# Designing a minibinder for a clostridial ASCH domain protein

The target is an ASCH domain protein from Clostridia, and the sequence used here may cover just one domain of it.

Target sequence: MLHEMSLFSGPFEQIKSGGKTIEVRLNDSKRQKVHPGDVIRFFKLPERREILLVRVVGRCEFASFAELYATAPPAAFGGTSAEQLLAETYEIYTPEQERQYGALGLQITLLPPA

Its binding site combines an apolar patch (Phe8, Leu45, Pro46, Ile92), a strand bearing Ser6, and charged side chains including Arg25, Asp28, Lys30, Arg31, Arg48 and Glu91.

The starting design is a helical minibinder of 71 residues that meets this site mainly through its second helix.

Starting sequence: MKYEALIEEIAARLKKRNKARKKKAKTPAEKERLRLIIWAAAEEEADEKGLDPGDPEFQAVLEKITDRVMQ

A model of the two together, with the target as the first chain:
Amino acid sequence: MLHEMSLFSGPFEQIKSGGKTIEVRLNDSKRQKVHPGDVIRFFKLPERREILLVRVVGRCEFASFAELYATAPPAAFGGTSAEQLLAETYEIYTPEQERQYGALGLQITLLPPA
Amino acid sequence: MKYEALIEEIAARLKKRNKARKKKAKTPAEKERLRLIIWAAAEEEADEKGLDPGDPEFQAVLEKITDRVMQ
């Protein structure tokens, strides 16, 4: 299955370089359809012209983003600390969304360009 | 026109949510970062409402939401 998502330029480049191996999202209805073995096409924000292809190799759900960020070194998420990662996450998602859906960690591996 | 109600709903919600951030963002770099945050949040909101990323209006809808929030 192919899924399409957007990324800020920083996380995009960190996946491209191999530093970021875990993508973090709200576990909303669309993300609940993402399973191990699926492919994600990431578009680089804001222009959405440059793309990356990744394969999902693992999937973990958590009640909170704090629990998720405690599972691996910050670098795996593309960050420098859990505190920085949480602050950036809450710029996009609200605590209400977190309570409703929960947090999702997707372990990913980079694929060659199509 | 087709997405006007969706744009208005999401923009109003994000404008309220980002009011303090808009007030604090003074430099062009700070405003550009805020614009990207709003874009990402708008994409998640539109996705929850069923806007298909493959819709030819997808990018234009997100641009309109983001512009309206930044005003």

All structures and binding effects here are computed, and none has been measured. Each candidate is built from, and compared with, the best design so far, called the reference. Changes always refer to binder residues.

## Glu48Lys

Glu48, in helix 2, rests against the target's Tyr101. Given Glu48Lys, the model would expect diminished binding. It cannot place the candidate reliably, so there are no contacts to explain the loss.

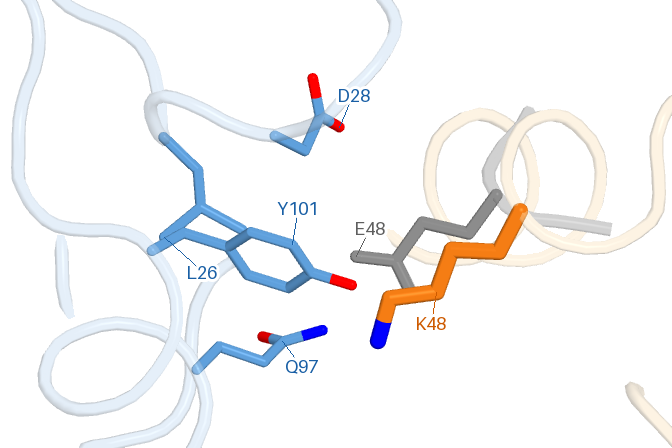
Glu48Lys near the target's Asp28 and Tyr101, with the old side chain gray, the new one orange and target residues blue. Each close-up shows one of several predicted models, with close polar atoms joined by dashes; the text follows the consensus of the predictions, so the two can differ.

## Ile37Trp

Ile37, also in helix 2, lies against the target's Glu91. From what the model says, Ile37Trp likely weakens binding. The docking becomes uncertain, perhaps because the indole ring is too bulky for this spot.

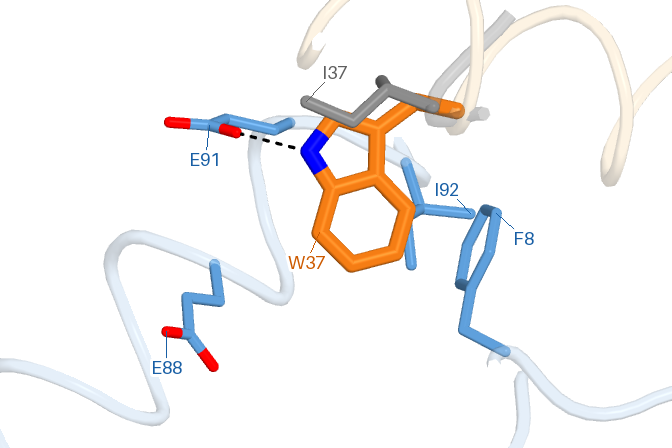
Ile37Trp with the target's Phe8, Glu91 and Ile92.

## Asp47Lys

Asp47, in helix 2, forms salt bridges with the target's Lys30 and Arg31, but also sits near the like-charged Asp28. Asp47Lys lowers the predicted affinity. No dependable complex emerges, and repulsion from the basic pair is a plausible cause.

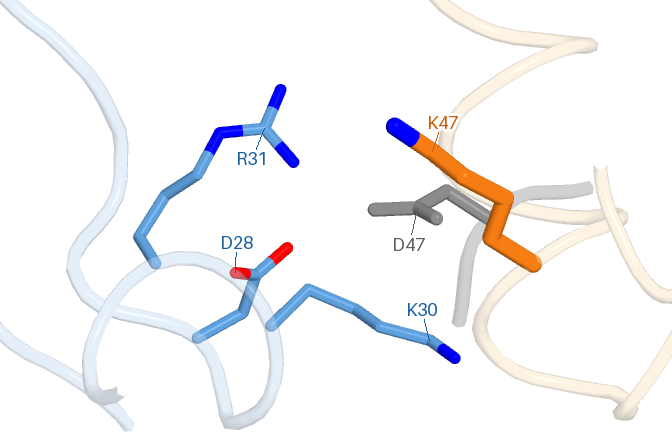
Asp47Lys with the target's Asp28, Lys30 and Arg31.

## Arg21Ala

Arg21 reaches from helix 1 to touch the target's Glu91. With Arg21Ala, predicted binding stays about the same. Alanine makes no lasting contact, suggesting that the arginine contributes little in the starting design, which remains the reference.

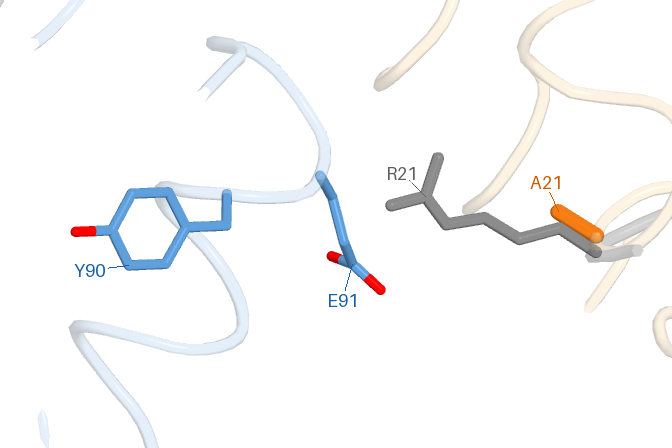
Arg21Ala with the target's Tyr90 and Glu91.

## Asp47Arg

This candidate puts arginine in place of the aspartate paired with the target's Lys30 and Arg31. Given Asp47Arg, the model would expect weaker binding. As with lysine, the placement is unreliable, consistent with a positive charge being unwelcome here.

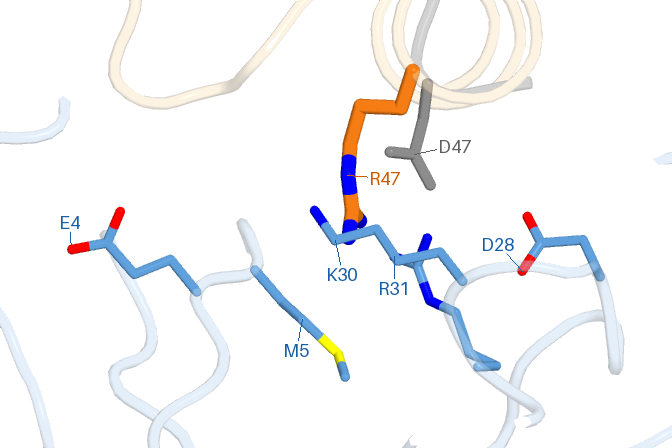
Asp47Arg laid onto the earlier design's pose, with the target's Asp28, Lys30 and Arg31.

## Leu36Gln + Ala40Val

These positions sit a turn apart in helix 2. Leu36 touches the target's Phe8 and Pro46, while Ala40 touches Phe8 and Ile92. From what the model says, Leu36Gln + Ala40Val likely enhances binding greatly, and this candidate becomes the reference.

Gln36 keeps the old contacts and adds the target's Leu45, while Val40 brings more hydrocarbon to the same partners as alanine. The binder's Arg33 and Ile37 now reach Phe8, and its Arg21 hydrogen-bonds to the backbone of Glu91. Further along, binder Glu44 loses a salt bridge to Arg31, Asp47 moves away from Asp28, and Glu48 leaves Tyr101. Fuller coverage of the apolar patch may explain the gain, though neither change can be credited alone.

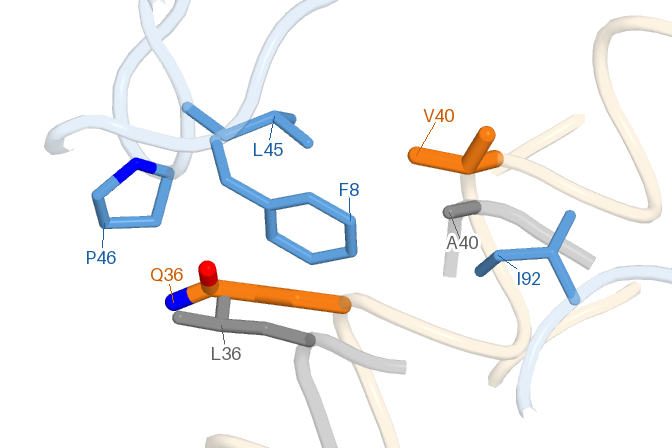
Leu36Gln + Ala40Val with the target's Phe8, Leu45, Pro46 and Ile92.

## Arg33Val

Arg33, in helix 2, lies against the target's Phe8 and forms a salt bridge with Glu91. Arg33Val sharply lowers the predicted affinity. The model finds no convincing arrangement, probably because valine has neither the reach nor the charge to serve both partners.

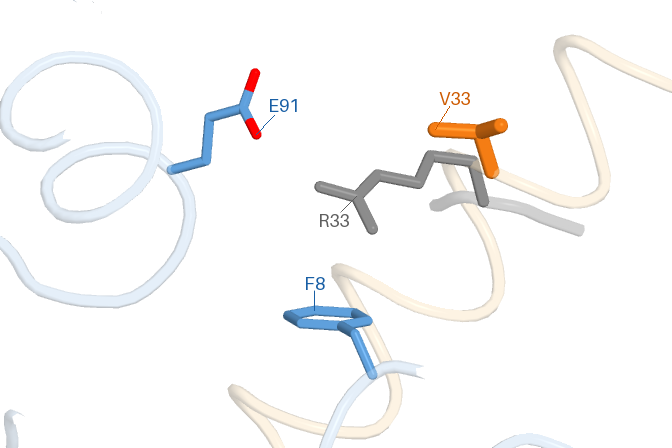
Arg33Val with the target's Phe8 and Glu91.

## Ile37Val

Ile37 now nestles among the target's Phe8, Glu91 and Ile92. With Ile37Val, modelled binding stays roughly level. Valine keeps the same partners, so the extra carbon of isoleucine seems dispensable. The reference retains Ile37.

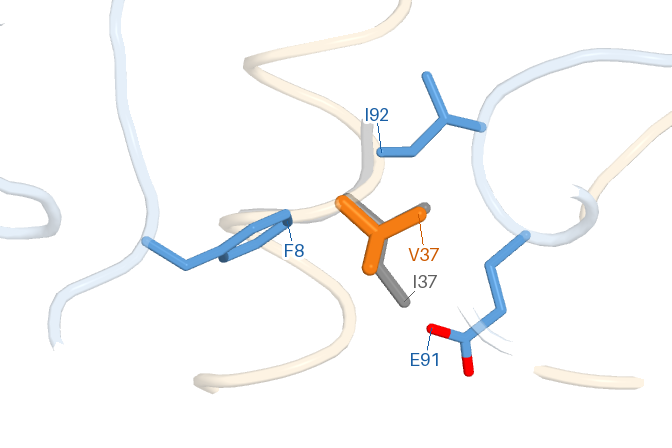
Ile37Val with the target's Phe8, Glu91 and Ile92.

## Ile37Asn + Glu44Gln

Ile37 touches the target's Phe8, Glu91 and Ile92. Glu44, further along helix 2, forms a salt bridge with Arg25 and hydrogen bonds with Tyr93 and, through backbone, Arg31, while lying near Asp28. Given Ile37Asn + Glu44Gln, the model would expect diminished binding.

Asn37 keeps its neighbors and hydrogen-bonds to the target's Glu91. Gln44 touches Leu26 and Tyr93 and bonds to Gln97, but the Arg25 bridge is gone. Binder Arg33 gains a bridge to Glu88 yet leaves Phe8, and Gln36 leaves Pro46. Lost charge pairing or looser apolar packing could be responsible.

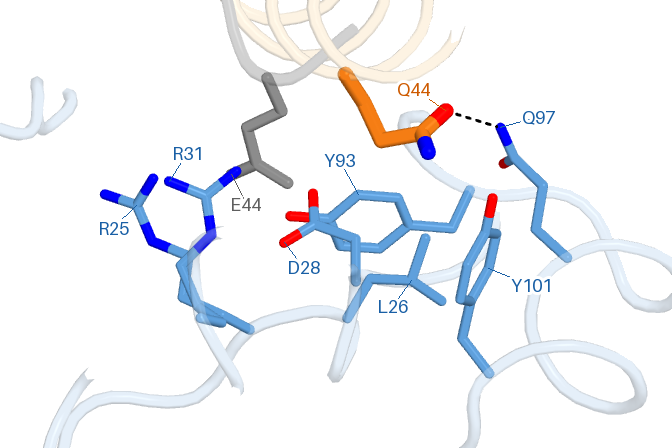
Glu44Gln with the target's Arg25, Leu26, Tyr93 and Gln97.

## Glu48Arg

In the current reference, Glu48 hydrogen-bonds to the target's Ser29 and the backbone of Lys30, but presses against the like-charged Asp28. From what the model says, Glu48Arg likely enhances binding, and it is carried forward.

The new arginine forms a salt bridge with the target's Asp28. Binder Arg17 gains a hydrogen bond to the Ile92 backbone and Glu45 one to Gln97, while Arg21 loses its bond to the Glu91 backbone. Turning repulsion into attraction probably helps. Lysine here fared worse in the starting design, however, so arginine's shape or the intervening changes may matter as well as charge.

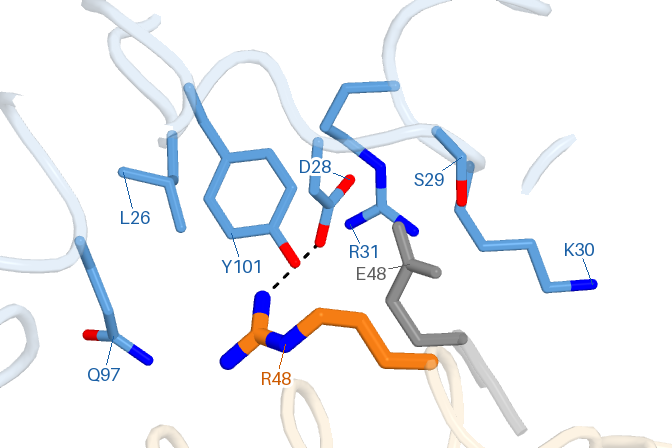
Glu48Arg with the target's Asp28, Ser29 and Lys30.

## Glu43Ser

Glu43, in helix 2, hydrogen-bonds to the side chain and backbone of the target's Ser6 and forms a salt bridge with the target's Arg48. Glu43Ser lowers the predicted affinity substantially. Serine holds no persistent contact, and binder positions 21, 36 and 37 also lose interactions. The glutamate appears to anchor the helix in a way that a short, neutral side chain cannot.

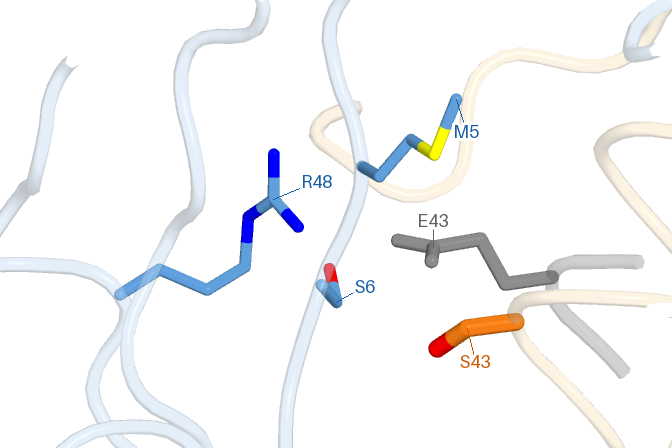
Glu43Ser with the target's Met5, Ser6 and Arg48.

## Ile37Val + Ala41Ser

Ile37 touches the target's Phe8, Glu91 and Ile92, and Ala41, a turn away, just grazes Ile92. With Ile37Val + Ala41Ser, predicted binding hardly moves. Valine again keeps its partners and serine only brushes Glu91 and Ile92, so the interface seems little altered. Neither change is kept.

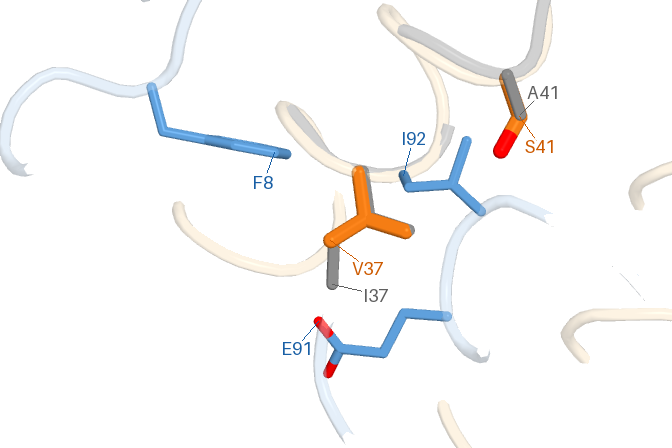
Ile37Val + Ala41Ser with the target's Phe8, Glu91 and Ile92.

## Arg21Ile + Asp47Tyr

Arg21 now hydrogen-bonds to the backbone of the target's Tyr90 and touches Glu91, while Asp47 pairs with Lys30 and Arg31. Given Arg21Ile + Asp47Tyr, the model would expect weaker binding. Ile21 loses hold of the target, and Tyr47 leans on Lys30 and Arg31 without salt bridges. Either change could account for the decline.

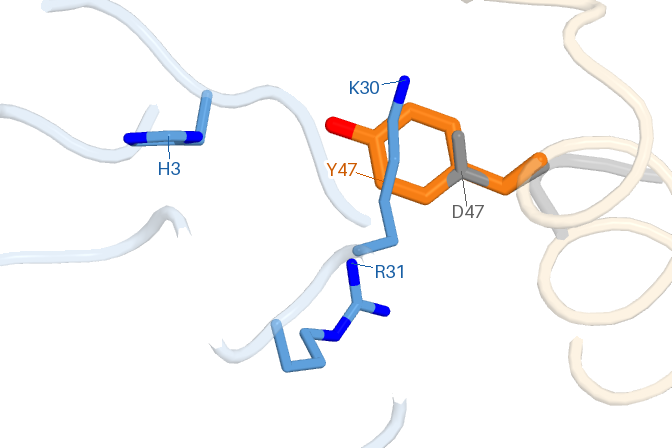
Asp47Tyr with the target's His3, Lys30 and Arg31.

## Arg21Asn

Here only Arg21, with its links to the target's Tyr90 and Glu91, is replaced. From what the model says, Arg21Asn likely diminishes binding greatly. Asparagine makes no sustained contact. Alanine was tolerated in the starting design, which lacked the Tyr90 bond, so the arginine may have grown more important since. Asparagine's poor fit in helices could also contribute.

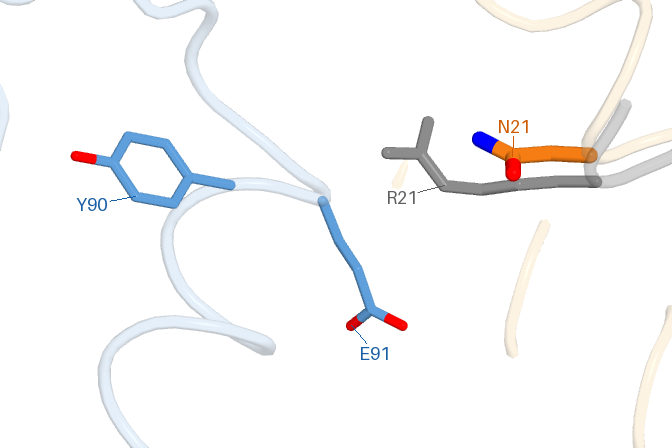
Arg21Asn with the target's Tyr90 and Glu91.

## Glu43Tyr

An aromatic ring replaces the carboxylate that holds the target's Ser6 and Arg48. Glu43Tyr cuts the predicted affinity sharply. Tyrosine lies against the target's Leu45 and Arg48, and the binder shifts. Some new contacts form, but its Arg17 leaves Ile92 and Thr94, and its Arg21 loses the Tyr90 bond. The ring's packing apparently cannot replace the polar anchor.

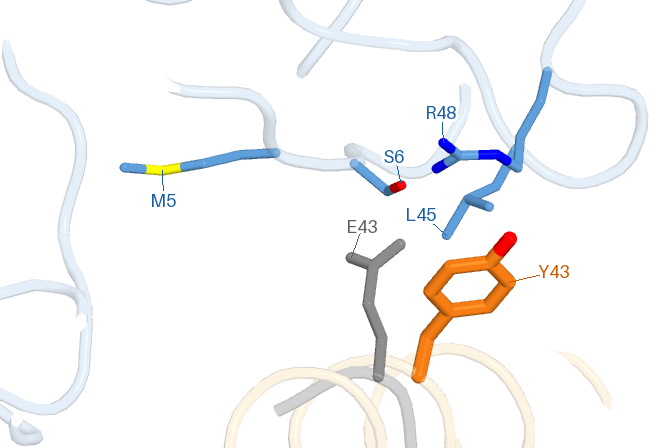
Glu43Tyr with the target's Ser6, Leu45 and Arg48.

## Asp47Ile

Asp47 still touches the target's Lys30 and forms salt bridges with it and Arg31. With Asp47Ile, predicted binding goes up greatly, making this candidate the reference.

Isoleucine keeps only the contact with Lys30, so the contacts alone do not explain the gain. Exposed salt bridges often contribute little, because their charges must give up water to pair. Isoleucine may suit both the helix and the hydrocarbon stem of Lys30 better, without the positive charge of the lysine and arginine tried earlier.

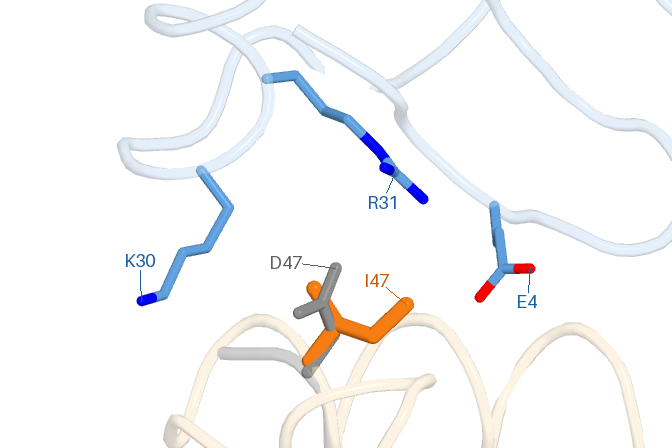
Asp47Ile with the target's Glu4, Lys30 and Arg31.

## Arg21His + Gln36Phe

Arg21 engages the target's Tyr90 and Glu91, while Gln36 lies across Phe8, Leu45 and Pro46. Given Arg21His + Gln36Phe, the model would expect much weaker binding. It cannot settle on a binding mode. Histidine may fall short of Tyr90, or phenylalanine may crowd the patch, but the two effects cannot be separated.

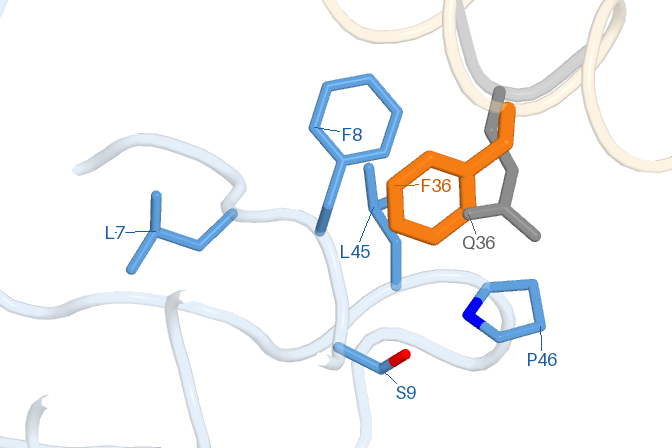
Gln36Phe laid onto the earlier design's pose, with the target's Phe8, Leu45 and Pro46.

## Gln36Glu + Ile37Lys

Both residues flank the target's Phe8, with Gln36 also touching Leu45 and Pro46, and Ile37 touching Glu91 and Ile92. From what the model says, Gln36Glu + Ile37Lys likely weakens binding severely. No trustworthy complex results. Burying charges against this largely apolar surface is a plausible cost, though either change might dominate.

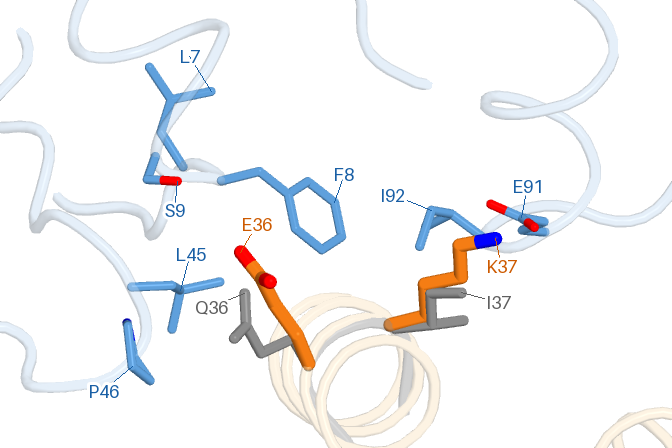
Gln36Glu + Ile37Lys laid onto the earlier design's pose, with the target's Phe8, Pro46, Glu91 and Ile92.

## Glu43Tyr with Ile47 in place

In this reference, Glu43 touches the target's Met5 as well as bonding to Ser6 and Arg48. Glu43Tyr again lowers the predicted affinity sharply. This time even the binder's position is uncertain, which suggests that Ile47 cannot make up for losing the anchor.

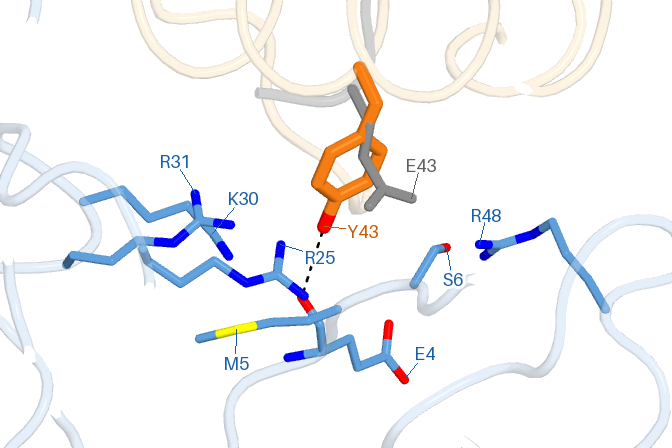
Glu43Tyr with the target's Met5, Ser6 and Arg48.

## What the target wants from a binder

The best design carries Leu36Gln + Ala40Val + Asp47Ile + Glu48Arg. Its interface is modelled with confidence, and it is predicted to bind far better than the starting design.

Final sequence: MKYEALIEEIAARLKKRNKARKKKAKTPAEKERLRQIIWVAAEEEAIRKGLDPGDPEFQAVLEKITDRVMQ

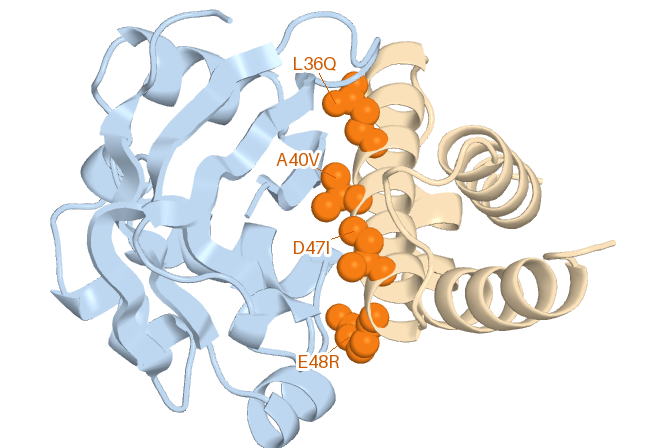
The whole final complex, with the target pale blue, the binder pale orange and side chains that differ from the start as orange spheres.

The predictions favor uncharged, medium-sized side chains over the target's apolar patch around Phe8: Gln36 and Val40, tested only together, and isoleucine or valine at binder position 37. Candidates that bring large rings or charges to positions 36 and 37 fare worse, although most carry a second change.

Around that patch, the model favors long, charged side chains. Binder Glu43 holds the target's Ser6 and Arg48, and neither serine nor tyrosine substitutes for it. Binder Arg33 spans Phe8, Glu88 and Glu91, and Arg21 reaches the Tyr90 backbone in the later designs. Binder Glu44, paired with Arg25 and Arg31, also looks worth keeping, though it was never changed alone.

Further along helix 2, the predictions favor arginine at binder position 48, facing the target's Asp28, and isoleucine at 47, against Lys30. They argue against a positive charge at 47, and against shortening the polar anchors at 33 and 43.